Client: Which surface of the target does this nanobody cover?

Consultant: The target is a GNAT acetyltransferase from Lachnospiraceae. The binder covers a strand bearing a tryptophan, a nearby hydrophobic loop and part of the N-terminus. All structures and binding effects here are computed, not measured.

Client: Here is the target: MLTYDDALNMNYYKKTTFSGWMENMRFKITKDTSDDGEDIFHAWIWQGPYIFDLVPAEKKIEHTEPFTEDGRKATVDWINKEFDSHLDLYGKKVCR

And the starting binder: EVQLVESGGGVVQPGGSLRLSCAASGSTFSELVLYWYRQAAGIERELIATIEPDGSTDYVDSVKGRFTISRDNSENTMYLQMNSLRAEDTGLYYCAATLQEGYLTTDYWGQGTLVTVSS

In silico complex, binder last:
Amino acid sequence: MLTYDDALNMNYYKKTTFSGWMENMRFKITKDTSDDGEDIFHAWIWQGPYIFDLVPAEKKIEHTEPFTEDGRKATVDWINKEFDSHLDLYGKKVCR
Amino acid sequence: EVQLVESGGGVVQPGGSLRLSCAASGSTFSELVLYWYRQAAGIERELIATIEPDGSTDYVDSVKGRFTISRDNSENTMYLQMNSLRAEDTGLYYCAATLQEGYLTTDYWGQGTLVTVSS
Repeated sequence: MLTYDDALNMNYYKKTTFSGWMENMRFKITKDTSDDGEDIFHAWIWQGPYIFDLVPAEKKIEHTEPFTEDGRKATVDWINKEFDSHLDLYGKKVCR
Repeated sequence: EVQLVESGGGVVQPGGSLRLSCAASGSTFSELVLYWYRQAAGIERELIATIEPDGSTDYVDSVKGRFTISRDNSENTMYLQMNSLRAEDTGLYYCAATLQEGYLTTDYWGQGTLVTVSS
């Protein structure tokens, strides 16, 4: 599970993107601008191993939050919730 | 920084074989997840094979039994052995890599090598 400390801090997102991988789930978190001109976190998740640019939009799930500390934590919570809700897609089977 | 350079493409008759190579620069090769993608004209680039740092491989159904992905960490090189080639295998073949550090990933792409299967 991704923790709030595993996710990058607010200053990092001002200049860069967090691209990541948790088991069979890939994800991307970036700073973006809403249609209203407000700063947001924009996040995607998709089934791995595929590289972001080659995954069709309909196979990615999107989420946005305000660009605040609470929004950063809410984005992490969303990623973990989607992971746990779809282990059939994102969880790797333990070989036993 | 990882740089990837493909080689070994060429023209081959149906039923023939080719071996593609992907040379990687840098000291992190053994940590990379490595891929072969291909792109036929007018079609989106598609994943065909993967090989993980531990040597585990996976293939799409259309190439299973005909293609073999392998890696040689001492030479910083990945290979794709292509047997029983068909006309539909024609396209640009791209090497790709993902470096994972904790949860963080970085993706890298090669320039592509052309494979043409025609009589």

How do they meet?

Consultant: Numbering runs sequentially along each chain, not by an antibody scheme. The binder's CDR3 pairs with the target strand from Phe18 to Met22, while CDR1 and framework side chains cover target Pro49, Tyr50, Ile51 and Leu54.

Client: What happens with T105M and D107I in CDR3?

Consultant: This variant is predicted to bind far worse. Binder Thr105 hydrogen-bonds to the target's Ser19 backbone and rests against Gly20 and Trp21, while binder Asp107 forms a salt bridge with target Arg26. Both replacements lack those polar groups, but the variant cannot be placed reliably, and neither edit can be blamed alone.

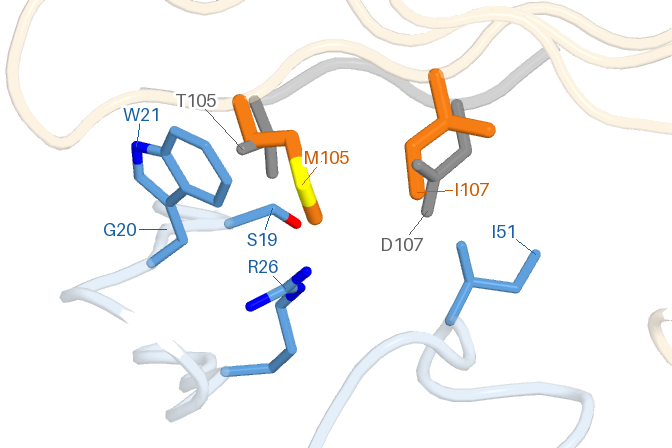
T105M and D107I near target Ser19, Trp21 and Arg26, with old side chains gray, new ones orange and target residues blue. In every panel, a dashed line is a polar contact in that particular model; the description keeps to bonds found in a majority of the models.

Client: And D107R by itself?

Consultant: It is predicted to destabilize the complex severely. Binder Asp107 pairs with target Arg26 and touches Ile51. No dependable pose emerges with arginine, which probably turns that attraction into repulsion.

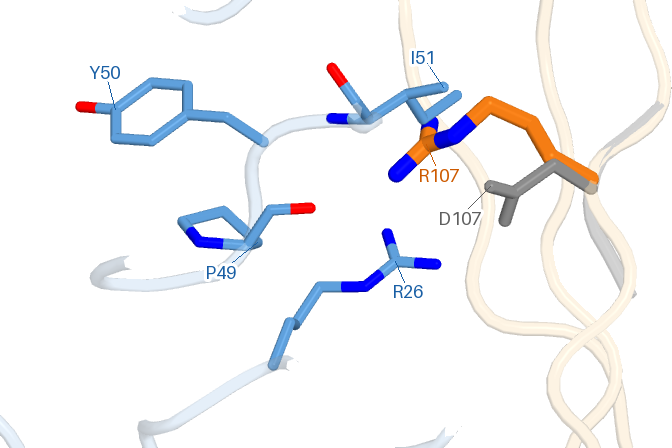
D107R laid onto the earlier design's pose, beside target Arg26 and Ile51.

Client: What about Y35S in CDR1?

Consultant: That is a large predicted loss. Binder Tyr35 hydrogen-bonds to the target's Pro49 backbone and lies against Pro49 and Ile51. Serine is probably too short for either job, though its contacts are uncertain.

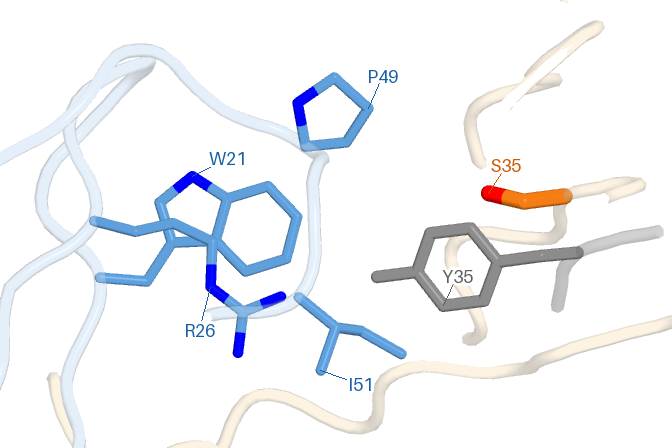
Y35S beside target Pro49 and Ile51.

Client: How does L104D in CDR3 fare?

Consultant: Predicted binding is sharply reduced. Binder Leu104 leans on target Phe18. The variant has no trustworthy pose, but a short, negatively charged side chain plausibly pays heavily for shedding water beside that ring.

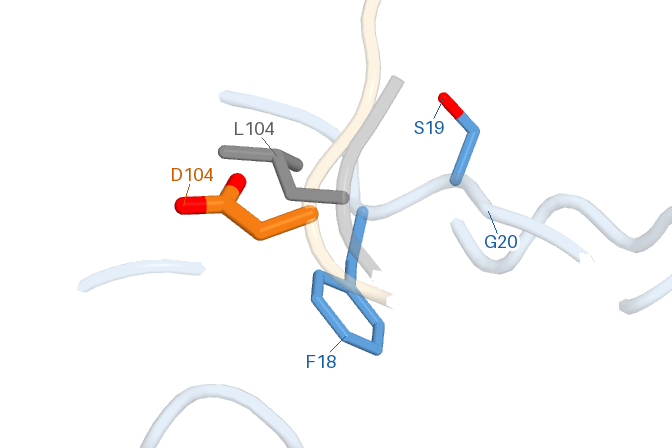
L104D beside target Phe18, Ser19 and Gly20.

Client: And Y103F next door?

Consultant: Predicted binding is essentially unchanged. Phenylalanine keeps the tyrosine's contacts with target Leu2, Asp6 and Met22, and its backbone hydrogen bond with Trp21. The bond to the target's Met1 backbone disappears, so the hydroxyl seems dispensable. The edit is not kept.

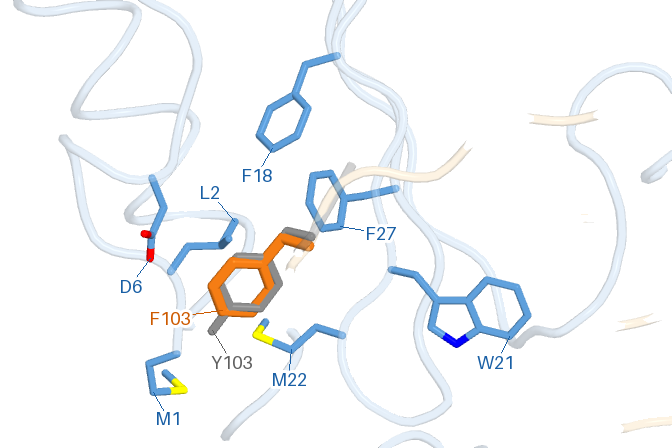
Y103F among target Met1, Leu2, Asp6 and Met22.

Client: What do E52Q and T98F do together?

Consultant: They are predicted to weaken binding. Binder Glu52 in CDR2 has no steady partner, while Thr98 in CDR3 touches target Trp21. Phenylalanine might crowd that tryptophan, but the pose is uncertain and the edits are not separated. The start remains the running best.

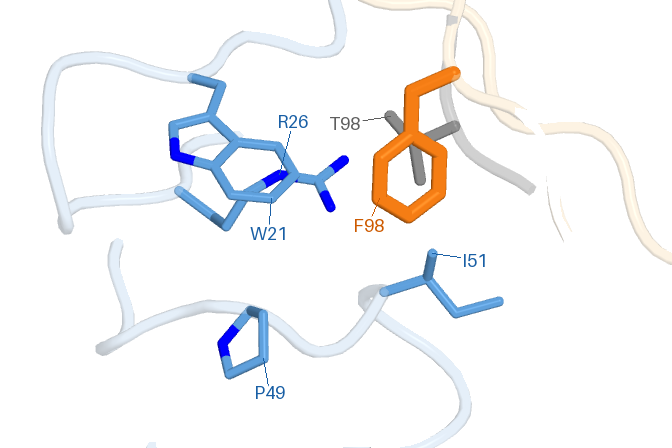
T98F beside target Trp21, Arg26, Pro49 and Ile51.

Client: What about A96I, at the base of CDR3?

Consultant: It is predicted to strengthen binding, and becomes the running best. Alanine only grazes target Ile51, whereas isoleucine sits against it, probably filling hydrophobic space. The gain comes even though binder Tyr37 loses its hydrogen bond to the Ile51 backbone, and binder Asp107 and Trp109 lose their packing on that residue.

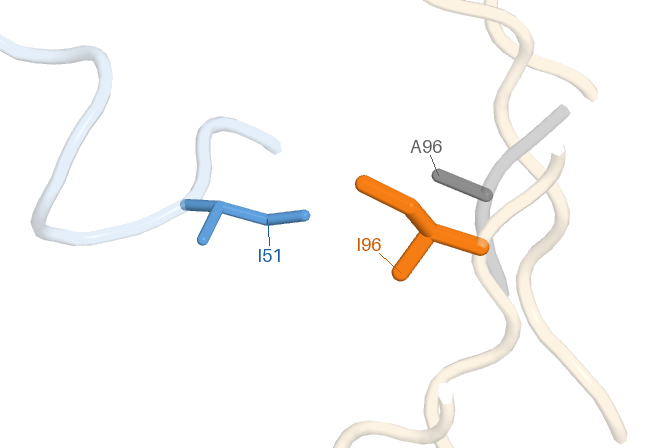
A96I beside target Ile51.

Client: On that background, how about Y103L with T105W?

Consultant: The pair is predicted to bind much worse, with no clear docking arrangement. Leucine removes the binder's ring from beside the target's N-terminus, and tryptophan puts great bulk where Thr105 fits against target Gly20 and Trp21. Either could be responsible.

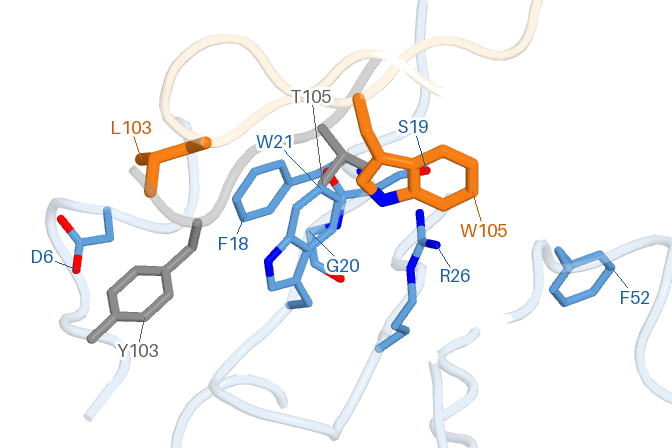
Y103L and T105W near target Asp6, Ser19, Gly20 and Trp21.

Client: And Y103D?

Consultant: A large predicted loss follows. Binder Tyr103 nestles among target Met1, Leu2, Asp6 and Met22. Aspartate's contacts cannot be assigned, but it likely gives up that packing and brings a like charge near Asp6.

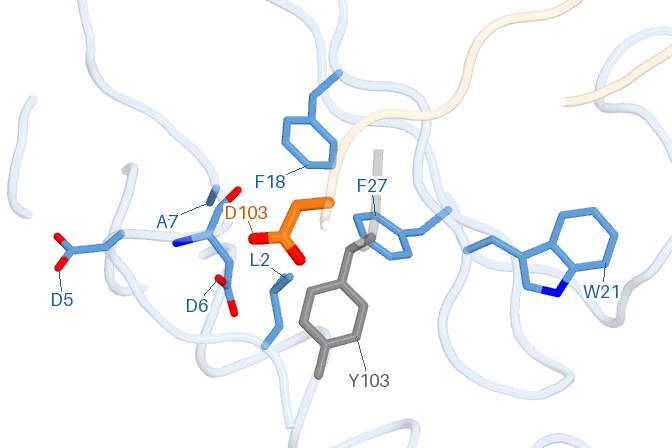
Y103D laid onto the earlier design's pose, near target Leu2, Asp5 and Asp6.

Client: What does L104Y do?

Consultant: It leaves predicted binding about level. Tyrosine retains leucine's contact with target Phe18 and reaches Leu8, while binder Asp107 regains contact with target Ile51. The extra contacts bring no evident benefit, so leucine stays.

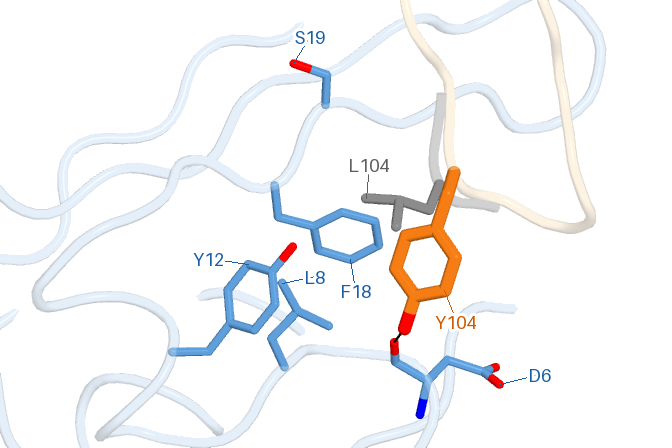
L104Y beside target Leu8 and Phe18.

Client: What if Y103F is combined with D107I?

Consultant: That is predicted to weaken binding greatly, leaving no reliable pose. Y103F alone is neutral on the starting design, so suspicion falls on D107I, which removes the binder's charged partner for target Arg26. That reading agrees with D107R.

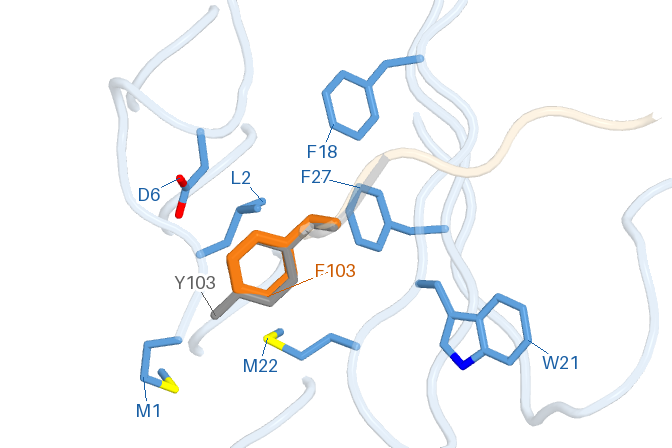
Y103F near target Met1, Leu2, Asp6 and Trp21.

Client: And L104F with T105Q?

Consultant: Predicted binding is greatly reduced, and the new contacts are unresolved. Binder position 104 accepts tyrosine against target Phe18, so phenylalanine seems the less likely cause. Glutamine may be too long to mimic threonine's bond to the target's Ser19 backbone, though no variant isolates it.

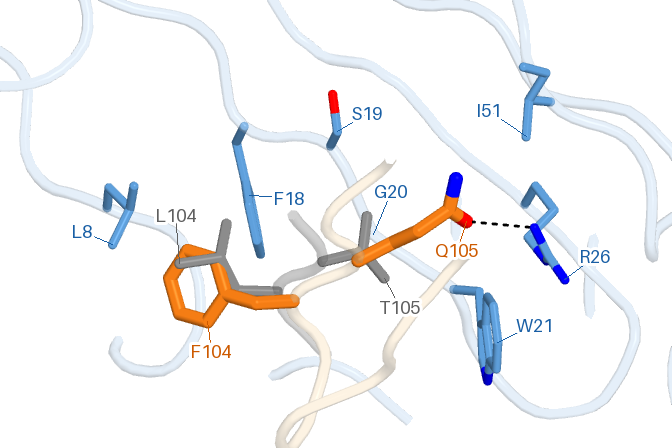
L104F and T105Q beside target Phe18, Ser19, Gly20 and Trp21.

Client: How about Y103F with T105S?

Consultant: This variant is predicted to bind about as well as the running best, and is not carried forward. Phenylalanine again loses the bond to target Met1. Serine drops the contact with target Gly20 but preserves the hydrogen bonding to Ser19 and packing on Trp21, suggesting that a small hydroxyl side chain suffices.

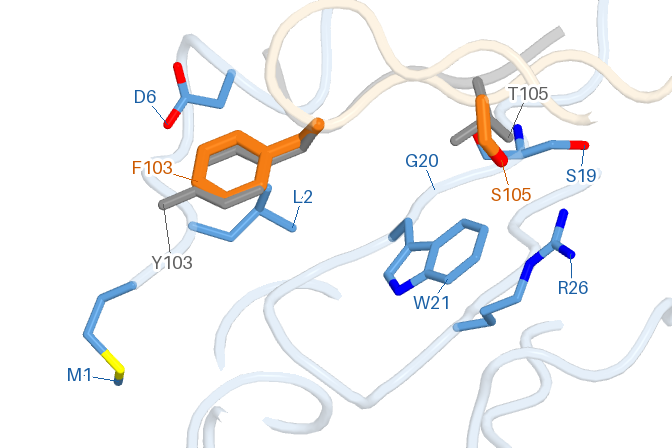
Y103F and T105S near target Met1, Ser19, Gly20 and Trp21.

Client: What comes of D58E in CDR2 and Q100K in CDR3?

Consultant: Together they are predicted to stabilize the complex, and both join the running best. Binder position 58 loses its hydrogen bond to target Tyr50. Binder Lys100 still lies against target Trp21, but without glutamine's bond to its backbone. Binder Trp109 regains contact with target Ile51. These contacts do not readily explain the gain, and neither edit can be credited alone.

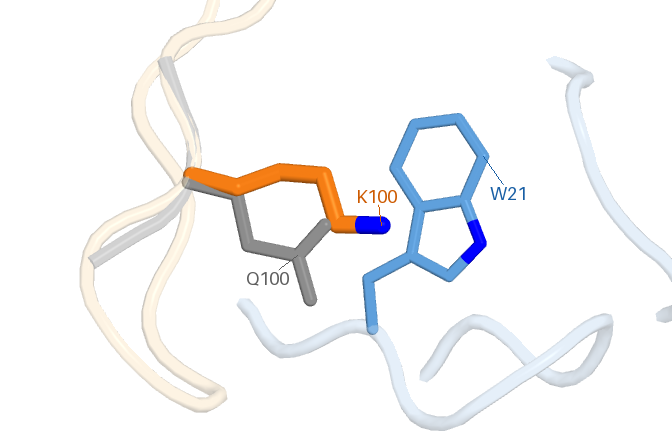
Q100K beside target Trp21.

Client: From there, what about L104Q?

Consultant: There is no appreciable predicted change. Glutamine maintains the contact with target Phe18 and adds a hydrogen bond to Tyr12, so a neutral polar side chain appears acceptable. Leucine is retained.

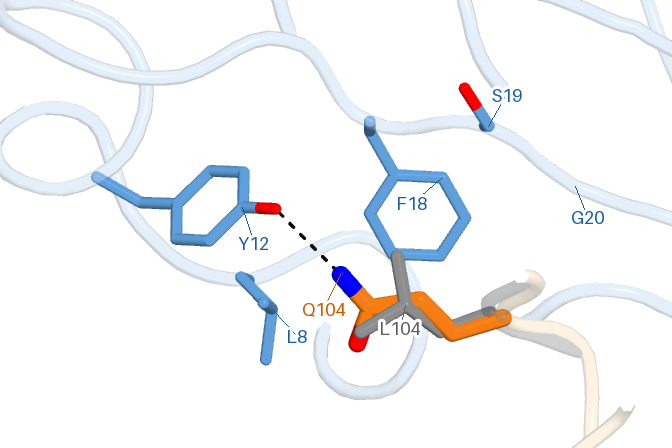
L104Q beside target Tyr12 and Phe18.

Client: And L104R?

Consultant: Predicted binding is about the same, and the edit is dropped. Arginine touches target Leu8 as well as Phe18. Unlike aspartate, it has a long hydrocarbon stem that may pack while its charge stays in water.

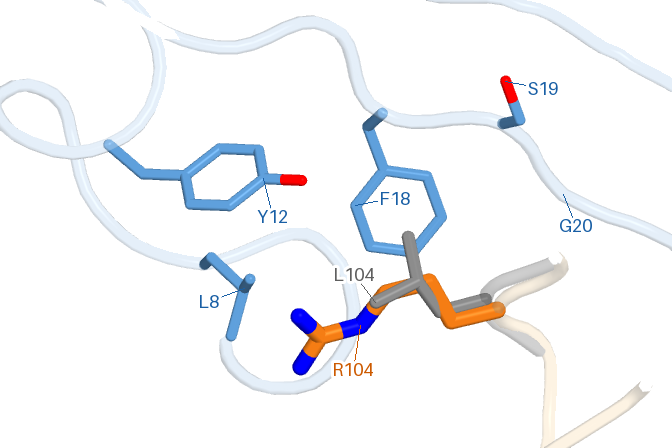
L104R near target Leu8, Tyr12 and Phe18.

Client: What does L104M give?

Consultant: Neither a predicted gain nor a loss. Methionine also adds target Leu8 to the Phe18 contact, as suits a flexible hydrophobic chain, but the running best stands.

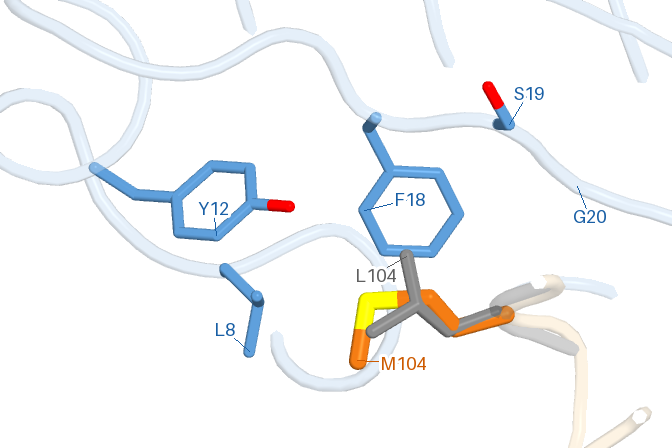
L104M beside target Leu8 and Phe18.

Client: How does E52F in CDR2 fare?

Consultant: It is predicted to bind better, and is kept. Glutamate only brushes target Lys92, whereas phenylalanine settles against target Trp21 and Pro49. An aromatic ring suits both, and probably extends the hydrophobic contact between strand and loop.

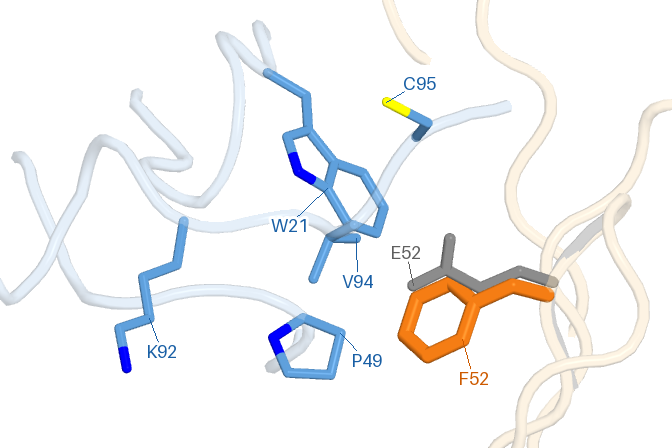
E52F near target Trp21, Pro49 and Lys92.

Client: Which design is best overall?

Consultant: The one carrying E52F, D58E, A96I and Q100K, which has a confidently modelled interface and is predicted to bind far better than the start. Its sequence is: EVQLVESGGGVVQPGGSLRLSCAASGSTFSELVLYWYRQAAGIERELIATIFPDGSTEYVDSVKGRFTISRDNSENTMYLQMNSLRAEDTGLYYCIATLKEGYLTTDYWGQGTLVTVSS

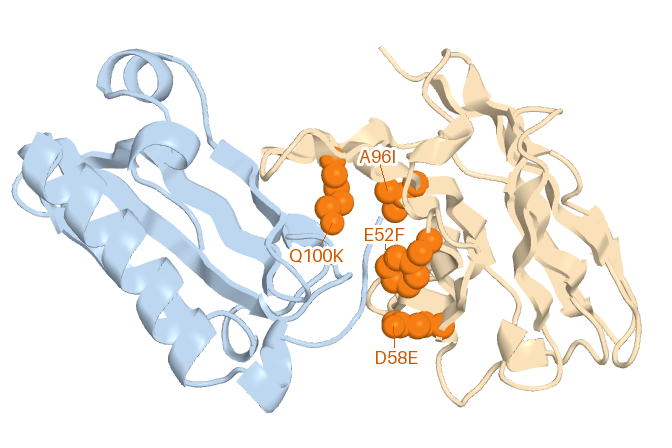
The whole final complex, with the target pale blue, the binder pale orange and side chains that differ from the start as orange spheres.

Client: So what does this target want from a binder?

Consultant: The predictions favor a CDR3 paired with the target's strand, with tyrosine or phenylalanine at 103 against the N-terminus, threonine or serine at 105 for the Ser19 backbone, and aspartate at 107 opposite Arg26. Binder Tyr35 appears to anchor the target's Pro49 loop.

Around that core, they favor hydrophobic packing: binder Ile96 on target Ile51, and binder Phe52 on target Trp21 and Pro49. Binder Glu58 and Lys100 are supported only as a pair. Binder position 104 accepts varied side chains that reach target Phe18, though none tried beats leucine.

They argue against aspartate at binder 103 or 104, shrinking Tyr35 to serine, and replacing Asp107 with a positive or hydrophobic residue. Larger side chains at 98 and 105 also look risky, although that evidence comes only from combined edits.